User: The target is glutaredoxin 2 from Exiguobacterium: MMPSKEHTTLTLYSRPGCTLCEEAAFLLDFVLDEFPDWTFEEVNIEEDAALSLRFLYEIPVVMHQSEIWSYGKFETETIRNRLLEKS
The starting antibody Fv is: VH: EVQLVESGAEVKKPGSSVKVSCMASGGRIDGHILSWVRQAPGQGLEWMGGITPSDGTTNYAQKFQGRVTITADASTSTVYMELSSLRSEDTAVYYCARAFKKRLFSKGPHPLSVWGQGTTVTVSS VL: QSALTQPASLSGSPGQSITISCSGSSSDIGDDNSVSWYQQHPGKAPKLIIYDDSNRLSGVSDRLSGSKSGTTASLTISGLQAEDEADYYCSSNADNDKYVFGGGTKLTVL

The predicted pose of the binder on its target:
């Protein structure tokens, strides 16, 4: 039985020109190779004033549902451990 | 862990075609780009082309345009490369390799992070 | 010839450092291109070691480092060891969803 899409989708909050965000997207793709039922979607915070106010100095932000799993420099082991807990 | 498993070695005659398969084990192909890279004996790596399995989009190196066809079967997580009108110069090891699809803010495709073991194709009379 | 130019061979002694160059046109190696490096031991498939000009893949020795300046990318291997003896290829994304490779460098450790 496949879990619902919302339960296995992460959100990466990002913006154009964010070098750390580009690195985070690559590393997140690499981690999710170990977790084939999971995926992530990118959200451009510049397209929403509330998101910009909330995340501008925190991006890249990795979020699952309403819980922040990582912000700033991407930490592969932190994300991997969170994914293992959900498995 | 994702592994790319290629079909076995082939011996072919000039003028014939070869079709090599590449199966992704331990992962899905629908978030990736699959490429074929060949290496003639004692020579360097040569990119032939690739496919985005999620929408079937293909890109081919100009040198191989018209002779190579790359296809994908998402239900079996398998990509195929067919090279026609074989010549002795096509004797090489044929690798499949995988990169992640372009992300929203990335400058282009990511590097080829996972490689198959290679398929030796020998073209001789 | 290859779109990216590498020396065909280099050699060094154990413990030394060597640098493998990779040069190309500004459209192949420039501000908008990412350079990757691959290591290939005899009889084996290539293995990605450096991506995005300077980032080491997990599990790759910190003796290996990459850099890019102008239209030249470089792979430096410090403290040479026998296992570093291999062929090395640079690669870039020359066009959307396309790859170009350098001609390769055979590194011999004497």
């Amino acid at each position: 039985m496949m879990p619902s899409k919302e339960h296995t989708t992460l959100t990466l909050y990002s913006r154009p020109g964010c070098t750390l965000c580009e690195e985070a997207a690559f590393l997140l793709d690499f981690v999710l190779d170990e977790f084939p039922d999971w995926t992530f979607e990118e959200v451009n915070i510049e397209e929403d004033a509330a998101l910009s106010l909330r995340f501008l100095y925190e991006i890249p932000v990795v979020m699952h549902q309403s819980e922040i799993w990582s912000y700033g420099k991407f930490e592969t082991e932190t994300i991997r451990n969170r994914l293992l807990e959900k498995s | 862990e994702v592994q790319l498993v290629e079909s076995g070695a082939e011996v072919k005659k000039p003028g014939s075609s070869v079709k090599v398969s590449c199966m992704a084990s331990g992962g899905r192909i629908d978030g990736h780009i699959l490429s074929w890279v060949r290496q003639a004996p004692g020579q360097g790596l040569e990119w032939m082309g690739g496919i985005t399995p999620s929408d079937g989009t293909t890109n081919y190196a100009q040198k191989f345009q018209g002779r190579v066809t790359i296809t994908a079967d998402a239900s079996t997580s398998t990509v195929y490369m067919e090279l026609s009108s074989l010549r002795s110069e096509d004797t090489a090891v044929y690798y499949c390799a995988r990169a992640f699809k372009k992300r929203l803010f990335s400058k282009g495709p990511h590097p080829l992070s996972v490689w198959g073991q290679g398929t030796t194709v020998t073209v001789s009379s | 010839q290859s779109a990216l130019t590498q020396p065909a061979s280099l050699s060094g002694s154990p413990g030394q450092s060597i640098t493998i160059s990779c040069s190309g046109s500004s459209s192949d190696i420039g501000d908008d291109n990412s350079v990757s490096w691959y290591q290939q031991h005899p009889g084996k498939a290539p293995k990605l070691i450096i991506y995005d000009d300077s980032n080491r893949l997990s599990g790759v020795s910190d003796r290996l480092s990459g850099s890019k300046s102008g239209t030249t990318a470089s792979l430096t291997i410090s403290g040479l060891q026998a296992e570093d003896e291999a062929d090395y290829y640079c690669s870039s994304n020359a066009d959307n969803d396309k790859y170009v490779f350098g001609g390769g460098t055979k590194l011999t450790v004497l």
How does it sit?

Expert: All structures and binding effects here are computed, not measured. H: and L: mark the antibody's heavy and light chains, each numbered sequentially; unprefixed residues are the target's.

CDR-H3 supplies most of the interface. H:F100, H:H110, H:P111 and H:S113 gather around the helical F26 and F30, joined by L:Y51 and L:L57. H:R98 and H:R103 form salt bridges with D33 and D29, while H:F105 lies against S14, R15, P16 and N44.

User: H:S113 touches F30, and framework residue L:Y51 touches F26. Is H:S113D+L:Y51D predicted to bind better?

Expert: No, worse. The mutant has no reliable pose, but carboxylates probably suit these aromatic rings and their acidic surroundings poorly.

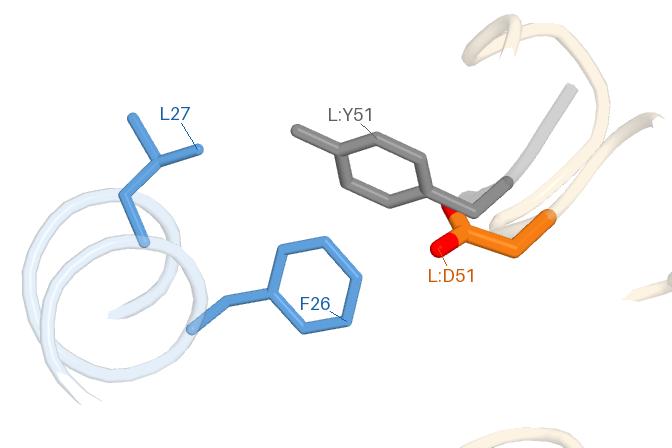
L:Y51D near F26 and L27, with the old side chain gray, the new one orange and target residues blue. Here and below, any dashes link polar atoms that lie close in one sampled model; the text counts only contacts that most of the models share.

User: H:R98 pairs with D33, and H:H110 meets F26. Is H:R98N+H:H110I an upgrade?

Expert: No, a predicted downgrade. Its placement is uncertain, though asparagine cannot make arginine's salt bridge, which may contribute.

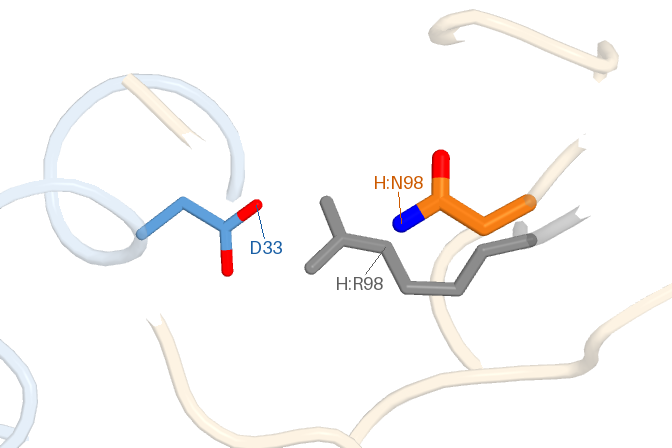
H:R98N near D33.

User: H:G27 in CDR-H1 grazes P36. H:R103, besides bridging to D29, hydrogen-bonds to F40's backbone and touches F40 and E42. Would I regret ordering H:G27F+H:R103K?

Expert: Probably; predicted binding gets worse. Without a dependable pose, the cause is unclear. Lysine keeps the charge but offers fewer hydrogen bonds, and phenylalanine adds considerable bulk.

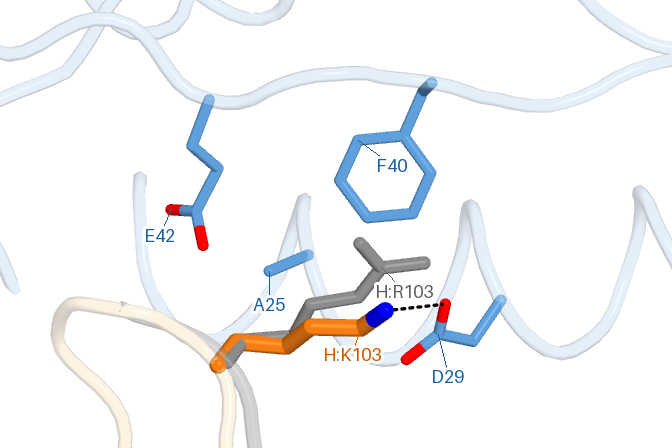
H:R103K near A25, D29, F40 and E42.

User: H:R28 in CDR-H1 only brushes P36. What does H:R28V do to affinity?

Expert: It leaves predicted affinity about the same. Valine makes no lasting contact, and arginine apparently contributes little in this pose.

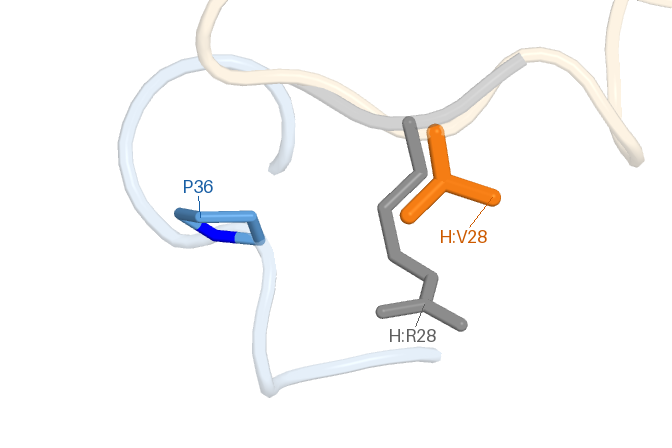
H:R28V near P36.

User: Would you keep or drop H:R28L, at that same spot by P36?

Expert: Either way; modelled binding hardly shifts. Leucine also finds no stable partner, so the starting design remains the incumbent.

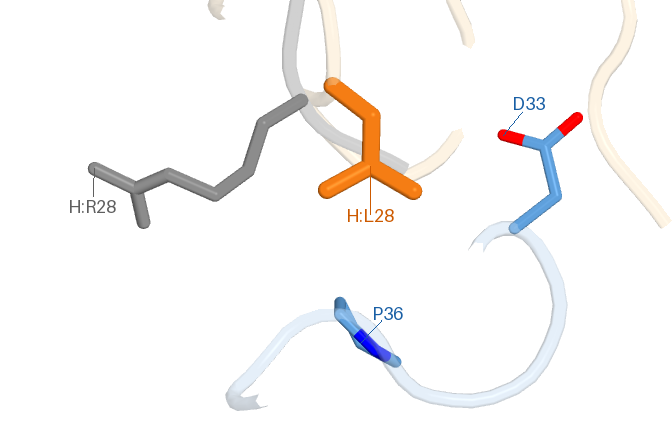
H:R28L near D33 and P36.

User: H:K102 in CDR-H3 has no steady contact, and H:S113 touches F30. Is H:K102F+H:S113T the better binder?

Expert: Yes, predicted better, and it becomes the incumbent. H:F102 lies against E22 and A25, and H:T113 reaches both F26 and F30. The pose shifts: H:R28 and H:H32 engage D29, H:R103 releases it, and H:F100 leaves F30 and D33. Added nonpolar contact may help, but neither substitution can be credited alone.

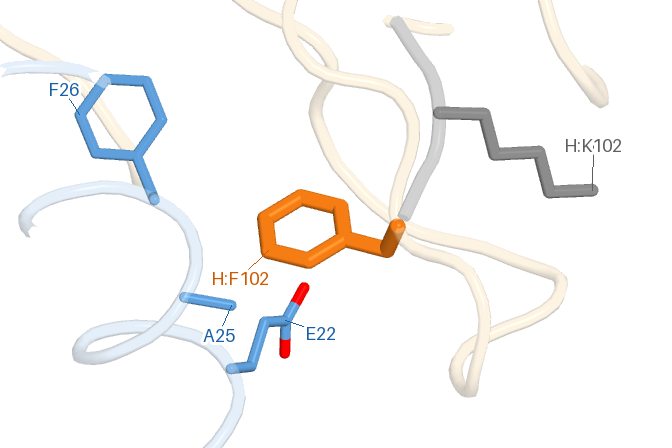
H:K102F near E22, A25 and F26.

User: L:L57 in CDR-L2 now rests on F26 and F30. Is L:L57A an upgrade?

Expert: No, a computed downgrade. Alanine loses both rings, probably because it is too short to cover them.

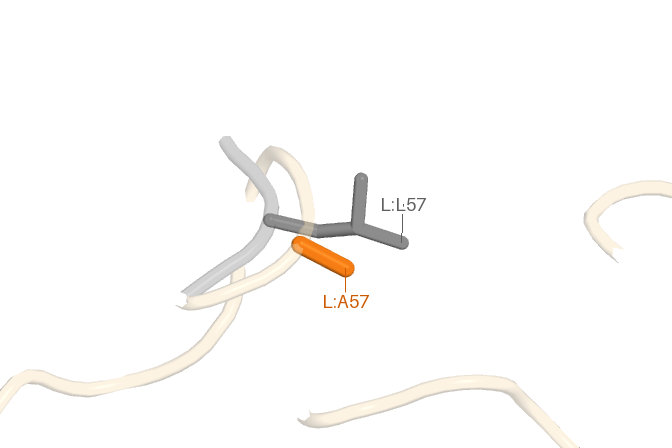
L:L57A with the old binder overlaid on the new pose, and no target residue near enough to draw.

User: H:F100 contacts A25, F26, D29 and F40. Would I regret ordering H:F100Y?

Expert: No, predicted binding improves, and tyrosine joins the incumbent. The ring leaves F26 but keeps its other neighbours and hydrogen-bonds to E42, while L:Y51 gains contact with E23. The hydroxyl likely helps by reaching an acid at the edge of a nonpolar patch.

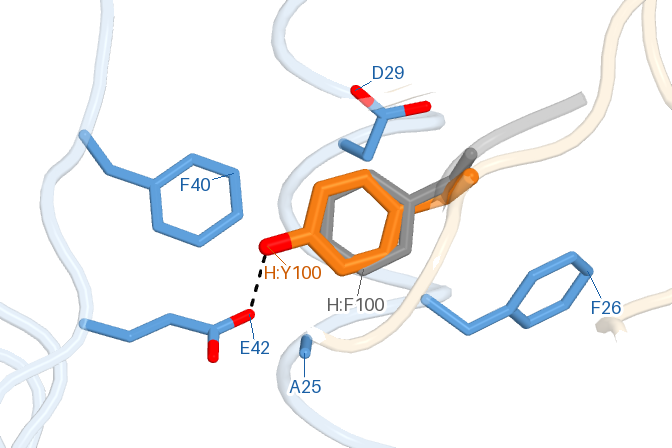
H:F100Y near A25, F26, D29, F40 and E42.

User: H:R28 and H:R98 both now bridge to D29 and D33, and H:F102 touches C21, E22, A25 and E42. What does H:R28N+H:R98W+H:F102R do to affinity?

Expert: It sharply reduces predicted affinity. H:N28 and H:R102 make no steady contact, and H:W98 merely skims D33. The pose moves, taking H:H32 off D29 and H:Y100 toward F30 and D33. Losing the salt bridges is a plausible cause.

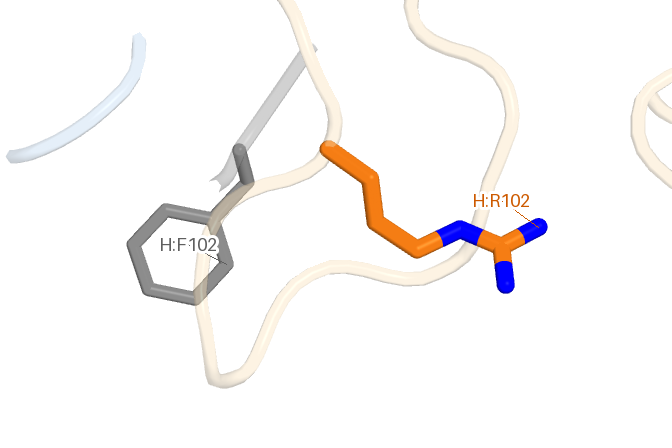
H:F102R with the old binder overlaid on the new pose, and no target residue near enough to draw.

User: H:R28 pairs with D29 and D33, and H:T113 touches F26 and F30. Keep or drop H:R28D+H:T113L?

Expert: Drop it; modelled binding suffers badly. H:D28 makes no lasting contact, and H:L113 retains only F30, though L:L48 and L:S58 pick up contacts with the rings. Unlike the earlier neutral substitutions at H:28, aspartate could repel the nearby acids, but leucine may share the blame.

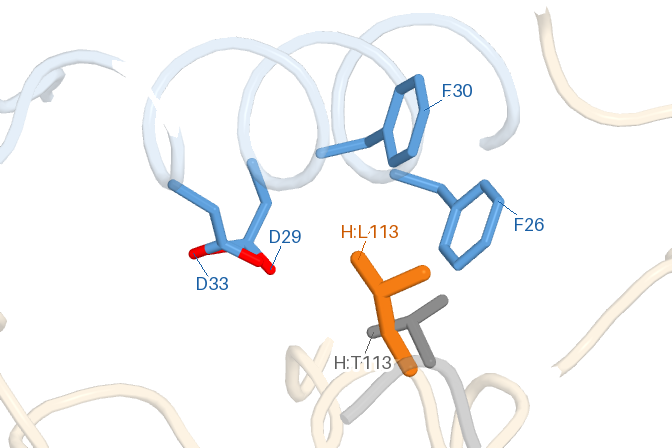
H:T113L near F26, D29, F30 and D33.

User: H:Y100 bonds to E42, H:F102 sits by E22 and A25, and H:L104 now covers S14, R15, P16 and N44. Is H:Y100F+H:F102K+H:L104P predicted to bind better?

Expert: No, worse. H:F100 returns to its starting contacts, H:K102 has no stable partner, and H:P104 just grazes E42. H:R103 regains D29 as H:R28 and H:H32 lose it. This drift toward the starting pose may reflect the missing hydroxyl or proline's constraint on the loop.

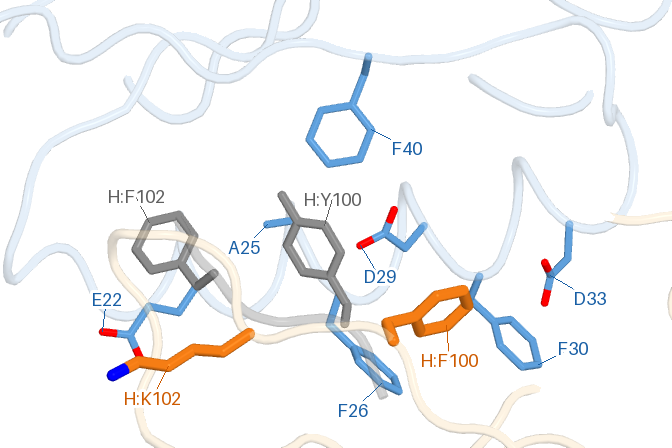
H:Y100F and H:F102K near E22, A25, F26, D29, F30, D33 and F40.

User: In CDR-H3, H:F102 touches C21, E22, A25 and E42, H:F105 now only brushes G17 and E22, and H:G108 has no steady contact. Is H:F102K+H:F105H+H:G108N an upgrade?

Expert: Yes, a predicted upgrade, and all three enter the incumbent. H:K102 now forms a salt bridge with E22. H:H105 meets P16 and E22 and hydrogen-bonds to G17's backbone, while H:N108 stays off the target. Polar partners seem to suit E22, although lysine reaches it only in some settings and no substitution is isolated here.

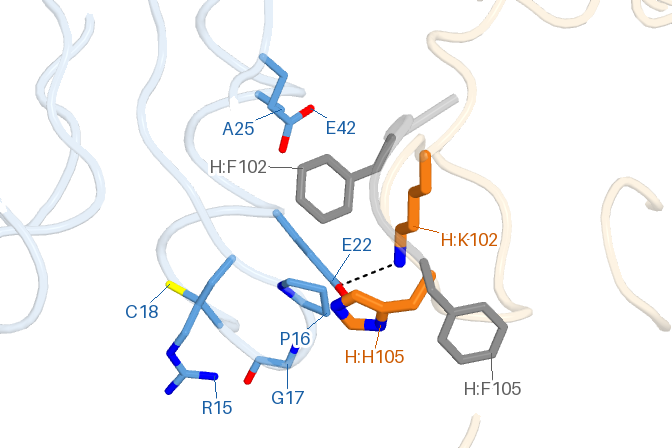
H:F105H and H:F102K near R15, P16, G17, C18, E22, A25 and E42.

User: H:L104 lies across S14, R15, P16, E42 and N44. Would I regret ordering H:L104W?

Expert: No, computed binding improves, making this the incumbent. Tryptophan touches the same residues, so the contacts alone don't explain the gain; its broad ring may cover them more fully.

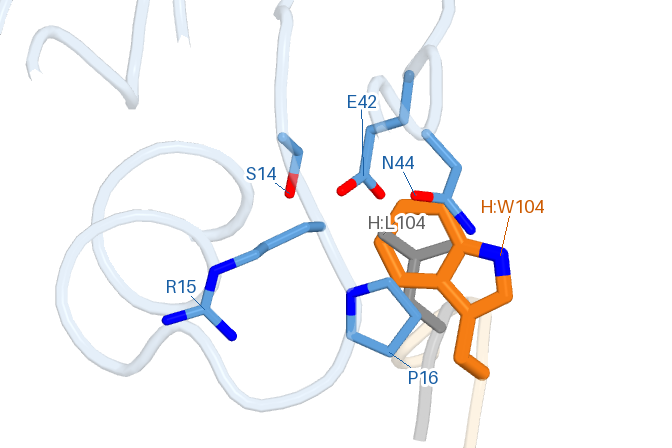
H:L104W near S14, R15, P16, E42 and N44.

User: With H:W104 on that patch, what does H:W104D do to affinity?

Expert: It reduces predicted affinity. Aspartate leaves the patch, H:R103 loses contact with E42, and H:H105 loses a hydrogen bond to E22. New L:S58 contacts with T76 and R80 don't compensate. A short acid probably covers too little and may be repelled by E42.

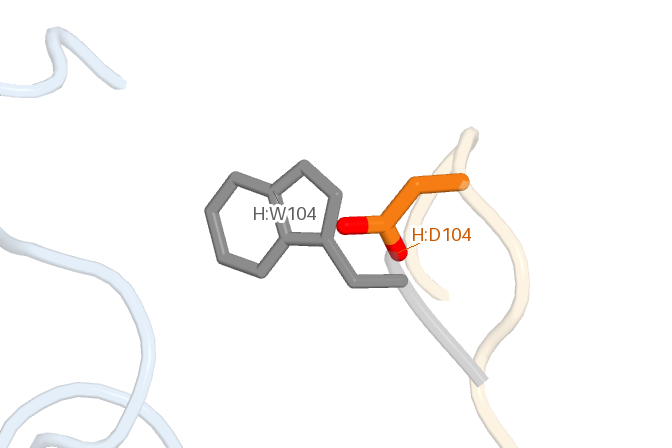
H:W104D with the old binder overlaid on the new pose, and no target residue near enough to draw.

User: H:R103 now pairs with E42, L:Y51 hydrogen-bonds to E23 and touches F26 and L27, and L:L57 covers F26 and F30. Keep or drop H:R103L+L:Y51K+L:L57Q?

Expert: Drop it; predicted binding falls steeply. H:L103 touches E42 without a salt bridge. L:K51 gains one with E23 but loses L27, and L:Q57 only skims F26. H:T113 leaves F30, and L:D52 comes close to the like-charged E23. The new ion pair apparently cannot offset these changes.

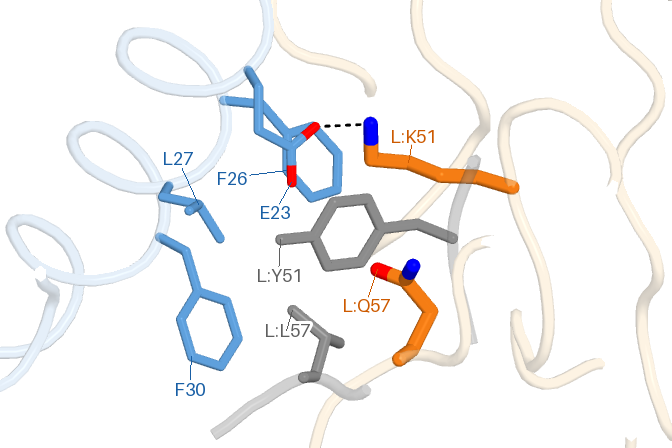
L:Y51K and L:L57Q near E23, F26, L27 and F30.

User: H:R28 now just grazes T39, H:Y100 contacts A25, D29, F40 and E42, and L:L57 covers F26 and F30. Is H:R28E+H:Y100N+L:L57H the better binder?

Expert: No, predicted far worse. H:E28 has no stable contact and H:N100 reaches only F26, though L:H57 keeps both rings. The pose shifts, bringing H:K101 onto D29 and F40 while H:R98 loses D29 and H:K102 loses contact with E22. Removing the tyrosine ring is a likely contributor, as is adding an acid.

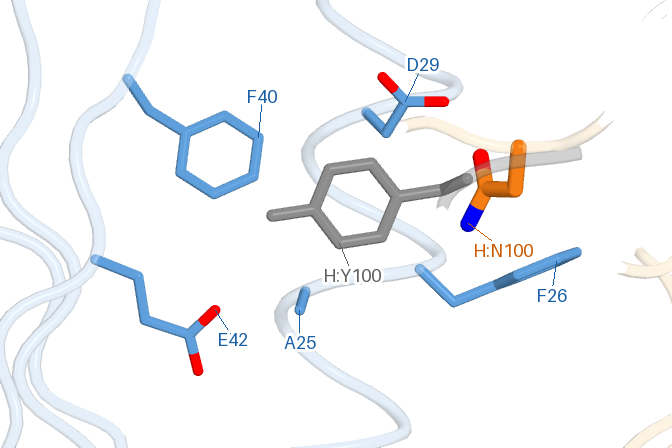
H:Y100N near A25, F26, D29, F40 and E42.

User: Which design is best overall?

Expert: The incumbent, H:F100Y+H:L104W+H:F105H+H:G108N+H:S113T, with H:K102 restored. It is predicted to bind far better than the start, with a confidently modelled interface.

Its sequence is: VH: EVQLVESGAEVKKPGSSVKVSCMASGGRIDGHILSWVRQAPGQGLEWMGGITPSDGTTNYAQKFQGRVTITADASTSTVYMELSSLRSEDTAVYYCARAYKKRWHSKNPHPLTVWGQGTTVTVSS VL: QSALTQPASLSGSPGQSITISCSGSSSDIGDDNSVSWYQQHPGKAPKLIIYDDSNRLSGVSDRLSGSKSGTTASLTISGLQAEDEADYYCSSNADNDKYVFGGGTKLTVL

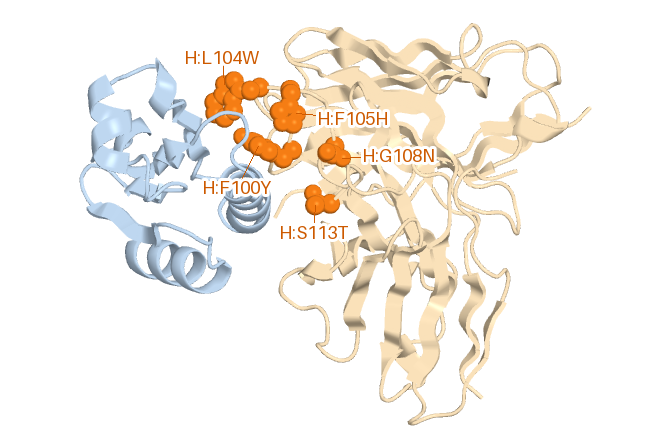
The final complex, with the target pale blue, the binder pale orange and side chains differing from the start as orange spheres.

User: What does this target want from a binder?

Expert: The predictions favor nonpolar cover for F26 and F30, supplied by L:Y51, L:L57, H:H110, H:P111 and H:T113. They also favor tyrosine at H:100, spanning A25, F40 and E42, and a broad ring at H:104 over S14, R15, P16 and N44. Single substitutions support H:Y100, H:W104 and L:L57 most directly.

The surrounding acids appear to want cations and hydrogen-bond donors: H:R98 for D29 and D33, H:H32 for D29, H:R103 for E42, H:K102 and H:H105 for E22, and L:Y51 and L:N55 for E23.

The predictions argue against shrinking L:L57, H:Y100 or H:W104, removing the arginines at H:98 and H:103, or adding acids to this interface, though much of that evidence comes from combined substitutions.